# Reading a nanobody interface with a DUF6894 protein

The starting design is a 125-residue nanobody, modelled against a DUF6894 domain-containing protein from a Sphingomonadales bacterium. Every structure and binding effect here is a computer prediction, and none has been measured.

Target: MPVYHFHVVDEGTMSTPEVCEFANLSVARAEAVRLFGGLVRDRPNIRHDDELCVRVTDDCGLALFDLTLIVTEAPVLRAPIQPIA

Starting nanobody: DVQLVESGGGSVQAGGSLRLSCAASGKTSSFNYMGWFRQAPGKEREGVAAGSTLDGSTYYADSVKGRFTVSLDNAENTVYLQMNSLKPEDTALYYCAAARLGSDLWRKGRNWKYWGQGTQVTVSS

Structure prediction before any mutation:
Amino acid sequence: MPVYHFHVVDEGTMSTPEVCEFANLSVARAEAVRLFGGLVRDRPNIRHDDELCVRVTDDCGLALFDLTLIVTEAPVLRAPIQPIA
Amino acid sequence: DVQLVESGGGSVQAGGSLRLSCAASGKTSSFNYMGWFRQAPGKEREGVAAGSTLDGSTYYADSVKGRFTVSLDNAENTVYLQMNSLKPEDTALYYCAAARLGSDLWRKGRNWKYWGQGTQVTVSS
């Protein structure tokens, strides 16, 4: 069975990849989406600058696809901009 | 760093019932699957029952369907196995397991990366 590597980047820290076997890329993608969904669900305090990514490669390191959470808040919801001196 | 702790194993006569529980602790609480595997003496480890934390789907080996019930408590990261109508053939070391990624081969435990130490279930005739 084909082997896939699942890398999780959470708050700037990349975990050791999980190495899994799936019948094909379509199955691996579905499981990556489910993995990503669970990670998002478990983050009830998602912040505007949080970074969460699931990167999937084959056994040779070829990047197959990435799932990336990007949260952008309007500037008014951030700390006041310091005046330019 | 994840730790799975099983409890509830023991000895019972055929026709009896037992309830296993397993709590997961540690850094990650994002398991998408939790479940139970067993290994009898001289046999390969096999999947017994599992559940998805995302949609509540449950899966059973044919040999236990109708007799065993898996349930999950996502708030406590805990999985339970209610075992009814126990048979001597159910005698085995039962392992709690968890996974972040599922597999169409779940019964063999492939891709399941987190395992407990096991709890013995013995069913006497």

Residues are numbered sequentially along each chain, without an antibody numbering scheme.

The nanobody's CDR3 loop lies across a strand and a helix of the target. Its Leu101 nestles among target Phe6, Glu18, Cys20, Glu31 and Leu35, while its Arg100 and Arg110 form salt bridges with target Glu18 and Glu21, respectively. CDR1 and CDR2 meet the helix, where binder Tyr33, Asn32 and Thr53 hydrogen-bond to target Glu31, the Arg34 backbone and Arg41, in that order.

Each mutant is built from, and compared with, the working design, meaning the best one so far.

## N32T, L101N and R110H

Q: Is the N32T, L101N, R110H mutant predicted to strengthen or weaken binding?

A: It is predicted to weaken it greatly, and no reliable pose emerges. The changes put a polar amide where Leu101 fills a partly hydrophobic site, and replace the residues bonding to target Arg34 and Glu21. Any of them could be responsible.

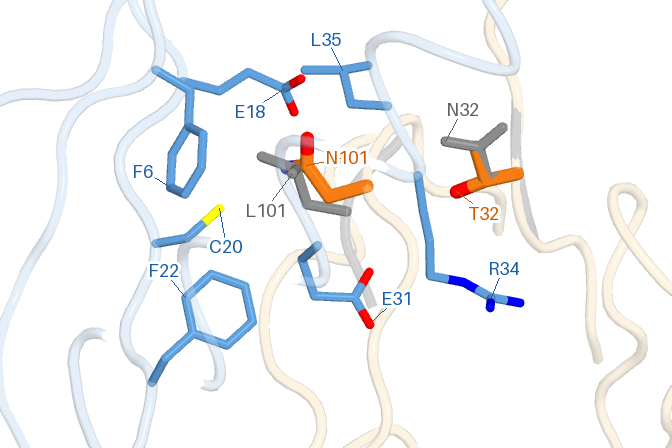
L101N and N32T, overlaid on the earlier pose near target Phe6, Cys20, Arg34 and Leu35, with old side chains gray, new ones orange and target residues blue. These views use one predicted model apiece and draw its polar contacts as dashes; the discussion ignores those that don't recur across predictions.

## S29T

Q: Does S29T leave predicted binding unchanged?

A: Yes, essentially. Ser29 in CDR1 only grazes target Asp42, and threonine makes no lasting contact, so little is gained or lost. The working design keeps serine.

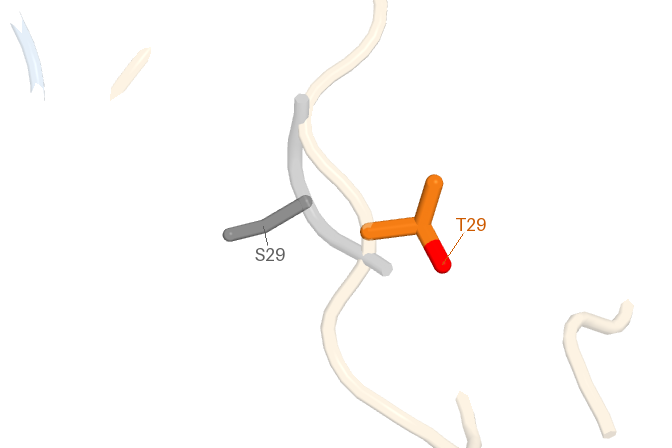
S29T, with the old binder overlaid on the new pose and no target residue near enough to draw.

## S30G, Y33K and T53Y

Q: Do S30G, Y33K and T53Y bring about stronger predicted binding than the working design has?

A: No, it is about level, and the changes are dropped. None of the new residues holds steady contact, so the hydrogen bonds from Tyr33 to target Glu31 and from Thr53 to target Arg41 disappear. However, the pose shifts: binder Ser29 bonds to target Asp42, and the backbone of binder Arg100 and Leu101 bonds to target Glu18. These gains may offset the losses.

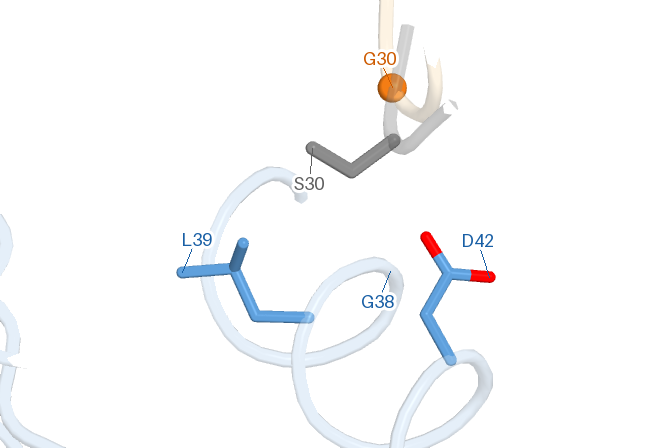
S30G beside target Gly38, Leu39 and Asp42.

## R100Q

Q: True or false: with R100Q, the nanobody is predicted to bind less well than the working design.

A: True, and by a wide margin, with no dependable pose. Arg100 in CDR3 rests against target Glu18 and Leu35 and pairs its positive charge with Glu18. Glutamine is shorter and neutral, so it cannot form that salt bridge. This lone change suggests that arginine is an anchor here.

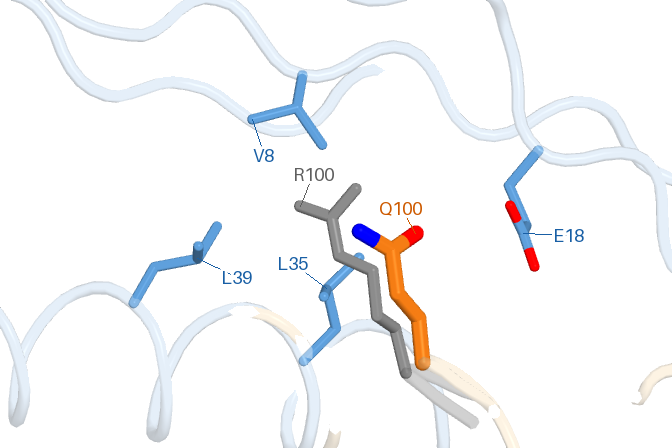
R100Q near target Val8, Glu18, Leu35 and Leu39.

## S103Y and L105Y

Q: Are S103Y and L105Y predicted to strengthen or weaken binding?

A: They are predicted to weaken it, and the placement becomes uncertain. In CDR3, Ser103 skims target Glu21 and Phe22, while Leu105 leans on target Met1. Two aromatic rings may be too bulky here, though neither is tested alone.

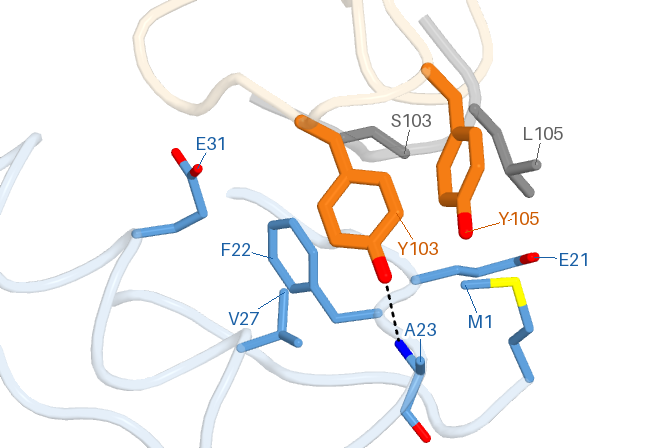
S103Y and L105Y near target Met1, Glu21 and Phe22.

## S30G and L54I

Q: Do S30G and L54I leave predicted binding unchanged?

A: Yes, more or less. Where Ser30 makes only light contact, Gly30 forms a backbone hydrogen bond to target Asp42, and binder Tyr114 gains a bond to target Glu18. In CDR2, though, Ile54 merely brushes target Arg34, which leucine lies firmly against. The effects may cancel, and neither change is kept.

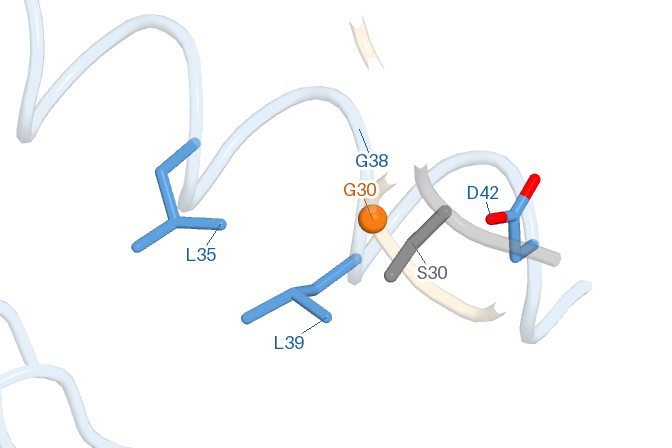
S30G near target Leu35, Gly38, Leu39 and Asp42.

## A99S and L101V

Q: Do A99S and L101V bring about stronger predicted binding?

A: Yes, much stronger, and this mutant becomes the working design. Val101 touches the same target residues as leucine, while Ser99 adds a faint contact with target Glu18. Nearby, the binder's Arg100 backbone bonds to Glu18, its Ser103 bonds to the target's Glu21 backbone, and its Tyr33 settles against target Glu31. Some links go, including Arg110's salt bridge and Asn32's hydrogen bond.

Perhaps the smaller valine, still hydrophobic, lets CDR3 sit more snugly, but its effect cannot be separated from the serine's.

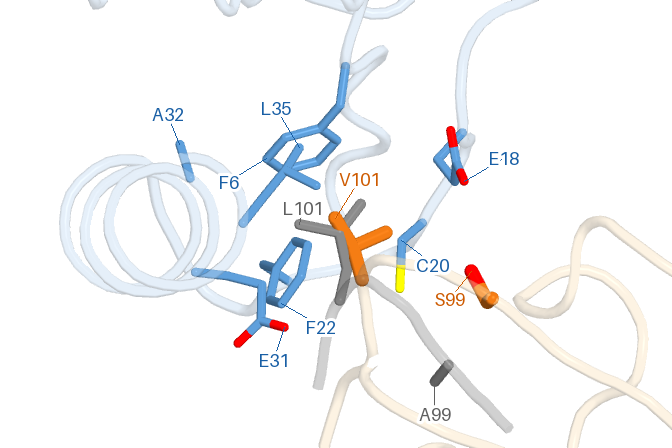
L101V and A99S with target Phe6, Glu18, Cys20, Glu31 and Leu35.

## Y33H and R110T

Q: True or false: with Y33H and R110T, predicted binding falls below that of the working design.

A: True. Tyr33 both presses against target Glu31 and hydrogen-bonds to it, whereas histidine hardly reaches it. Thr110 similarly loosens arginine's contact with target Glu21. Binder Lys108 moves against that glutamate, but binder Asn111 loses a hydrogen bond to it. Shorter reach at either changed position could explain the drop.

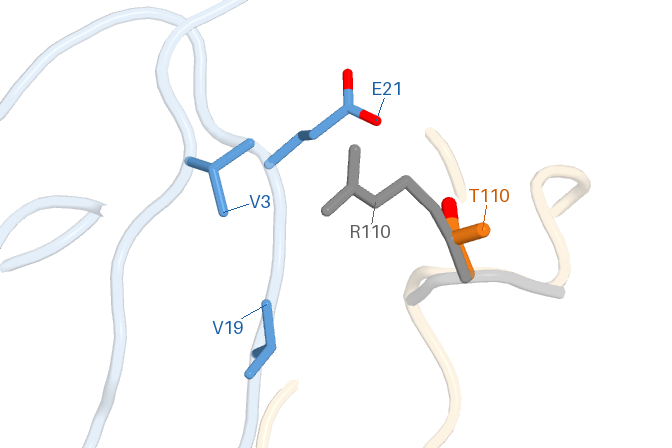
R110T near target Val3, Val19 and Glu21.

## N32Y, Y33K and R100N

Q: Is the N32Y, Y33K, R100N mutant predicted to strengthen or weaken binding?

A: It is predicted to weaken it sharply, leaving no trustworthy pose. Asn32 has only slight contacts to lose, but Tyr33 holds target Glu31 and Arg100 holds target Glu18. Given R100Q, losing the arginine may be enough, so this says little about the other changes.

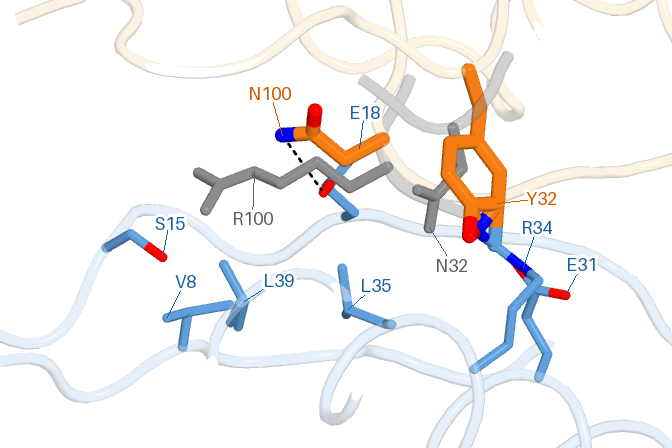
R100N and N32Y near target Glu18, Glu31, Arg34 and Leu35.

## S30G

Q: Does S30G on its own leave predicted binding unchanged?

A: Yes, near enough. Serine brushes target Asp42, and glycine brushes Leu35 and Leu39 as well, without forming a hydrogen bond this time. The side chain seems to matter little, and serine stays.

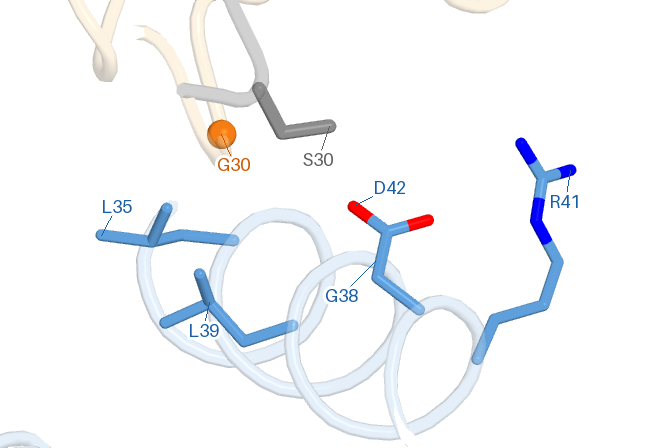
S30G with target Leu35, Leu39 and Asp42.

## S29W, S30G and N32Y

Q: Do S29W, S30G and N32Y bring about stronger predicted binding?

A: Yes, and all three enter the working design. Ser29 has no lasting contact, but Trp29 spreads across target Asp10, Leu39, Arg43 and Leu52. Tyr32 replaces asparagine's light touch by lying along target Leu35, Gly38 and Leu39, with hydrogen bonds to Asp42 and the backbone of Gly38 and Leu39.

The rings appear to cover hydrophobic surface that small polar residues leave unused. Gly30 remains peripheral and is neutral alone, so the aromatics are the likelier source of the gain, though neither is isolated.

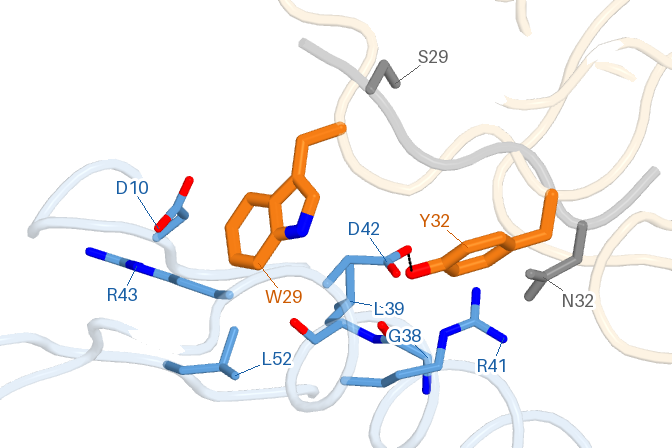
N32Y and S29W with target Asp10, Leu39, Asp42, Arg43 and Leu52.

## F31M

Q: True or false: with F31M, the nanobody is predicted to bind less well than the working design.

A: False; predicted binding improves, and Met31 is carried forward. Neither side chain touches the target steadily, so direct contacts do not explain it. Flexible methionine may let CDR1 settle differently: binder Trp29 gains a hydrogen bond to the target's Leu39 backbone, although binder Tyr32 loses its close packing with that residue.

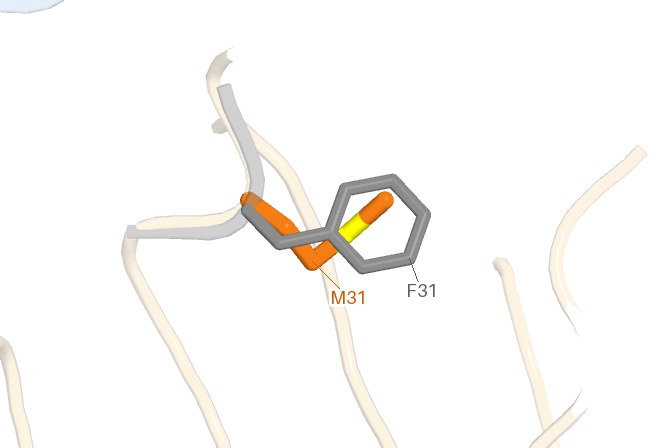
F31M, with no target residue near enough to draw.

## Y32N and G102A

Q: Are Y32N and G102A predicted to strengthen or weaken binding?

A: They are predicted to weaken it considerably. Asn32 only skims the target helix and makes none of tyrosine's hydrogen bonds, while binder Trp29 loses its hold on target Asp10 and Leu39. Ala102 keeps glycine's backbone bond to target Glu31. The contacts point to the missing tyrosine, although alanine's extra methyl could also cost something.

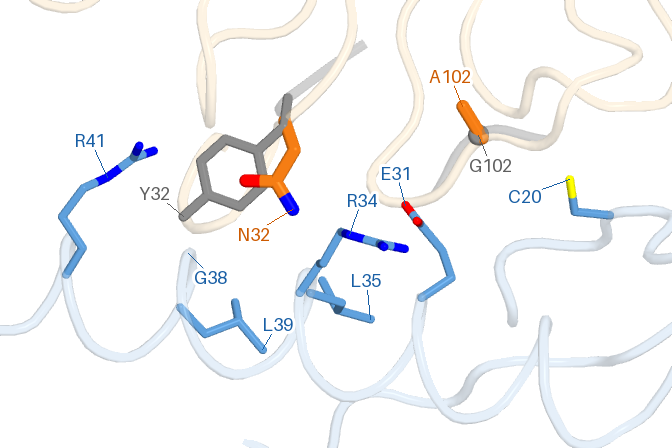
Y32N and G102A near target Glu31, Arg34, Leu35 and Gly38.

## Y33F

Q: Does Y33F leave predicted binding unchanged?

A: No, it goes down. Phenylalanine lacks only tyrosine's hydroxyl, yet it loses both the hydrogen bond and the close fit with target Glu31. Binder Trp29 also slips from target Arg43 and Leu52. The hydroxyl probably helps position CDR1 in this pose, although the earlier Y33K mutant with a shifted pose holds level without it.

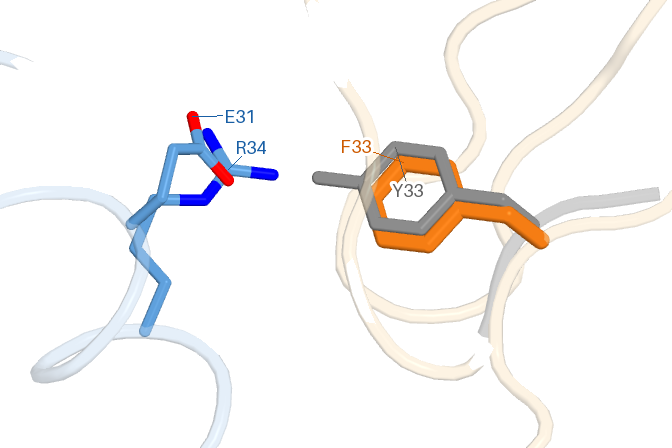
Y33F beside target Glu31 and Arg34.

## S103M and N111F

Q: Do S103M and N111F bring about stronger predicted binding?

A: No, it weakens greatly, and no convincing pose is found. Both Ser103 and Asn111 hydrogen-bond to the backbone of target Glu21, and Asn111 also bonds to its side chain. The larger, nonpolar replacements cannot supply those side-chain bonds and may crowd the strand. Their separate shares are unknown.

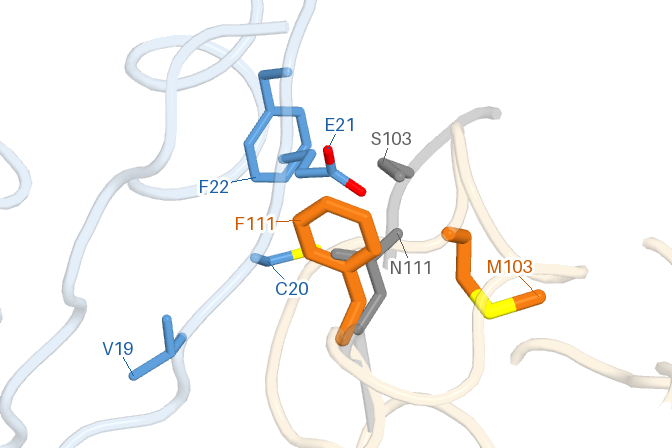
N111F and S103M, overlaid on the earlier pose near target Val19, Cys20, Glu21 and Phe22.

## Y33N, R100K and V101H

Q: True or false: with Y33N, R100K and V101H, predicted binding falls below that of the working design.

A: True, far below, and the pose is unresolved. Asparagine lacks Tyr33's reach toward target Glu31. Lysine keeps Arg100's charge but not its broad hydrogen-bonding tip, and histidine brings a polar ring to Val101's site by target Phe6 and Cys20. Each is a plausible cause.

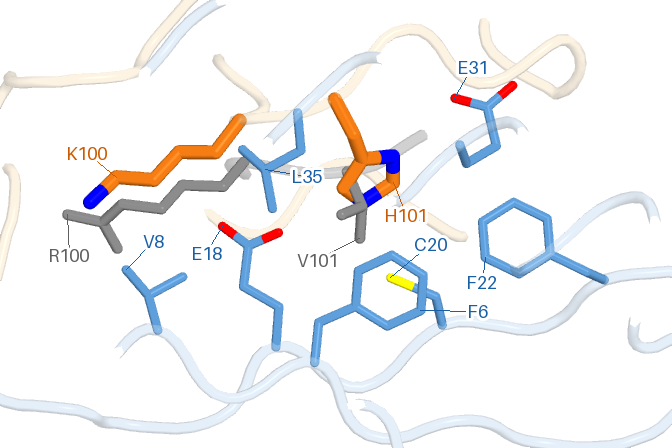
V101H and R100K near target Phe6, Glu18, Cys20 and Leu35.

## The best design

The best design is the F31M mutant, which carries S29W, S30G, F31M, N32Y, A99S and L101V relative to the start. It is predicted to bind far better than the starting nanobody, with a confidently modelled interface.

Final sequence: DVQLVESGGGSVQAGGSLRLSCAASGKTWGMYYMGWFRQAPGKEREGVAAGSTLDGSTYYADSVKGRFTVSLDNAENTVYLQMNSLKPEDTALYYCAASRVGSDLWRKGRNWKYWGQGTQVTVSS

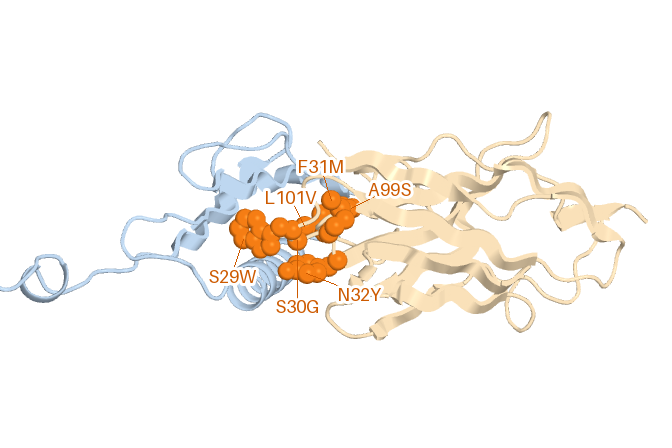
The whole final complex, with the target pale blue, the nanobody pale orange and side chains that differ from the start as orange spheres.

## What this target wants from a binder

In CDR3, the predictions favor arginine at 100 to pair with target Glu18, beside a compact hydrophobic residue at 101 facing target Phe6 and Cys20. Valine there, together with Ser99, does best. Small polar Ser103 and Asn111 suit the backbone of target Glu21, with binder Lys108, Arg110 and Lys113 adding contacts along that acidic stretch.

In CDR1, they favor aromatics that can also hydrogen-bond: Trp29 by target Leu39 and Leu52, Tyr32 along the helix near Gly38, and Tyr33 at target Glu31. Methionine at 31 seems to help indirectly, while 30 accepts serine or glycine.

The clearest things to avoid, each predicted to weaken binding alone, are neutral glutamine at 100 and removing Tyr33's hydroxyl. Polar residues at 101, bulky ones at 103, 105 or 111, and shrinking Tyr32 also look unfavorable, though that evidence comes only from combined changes.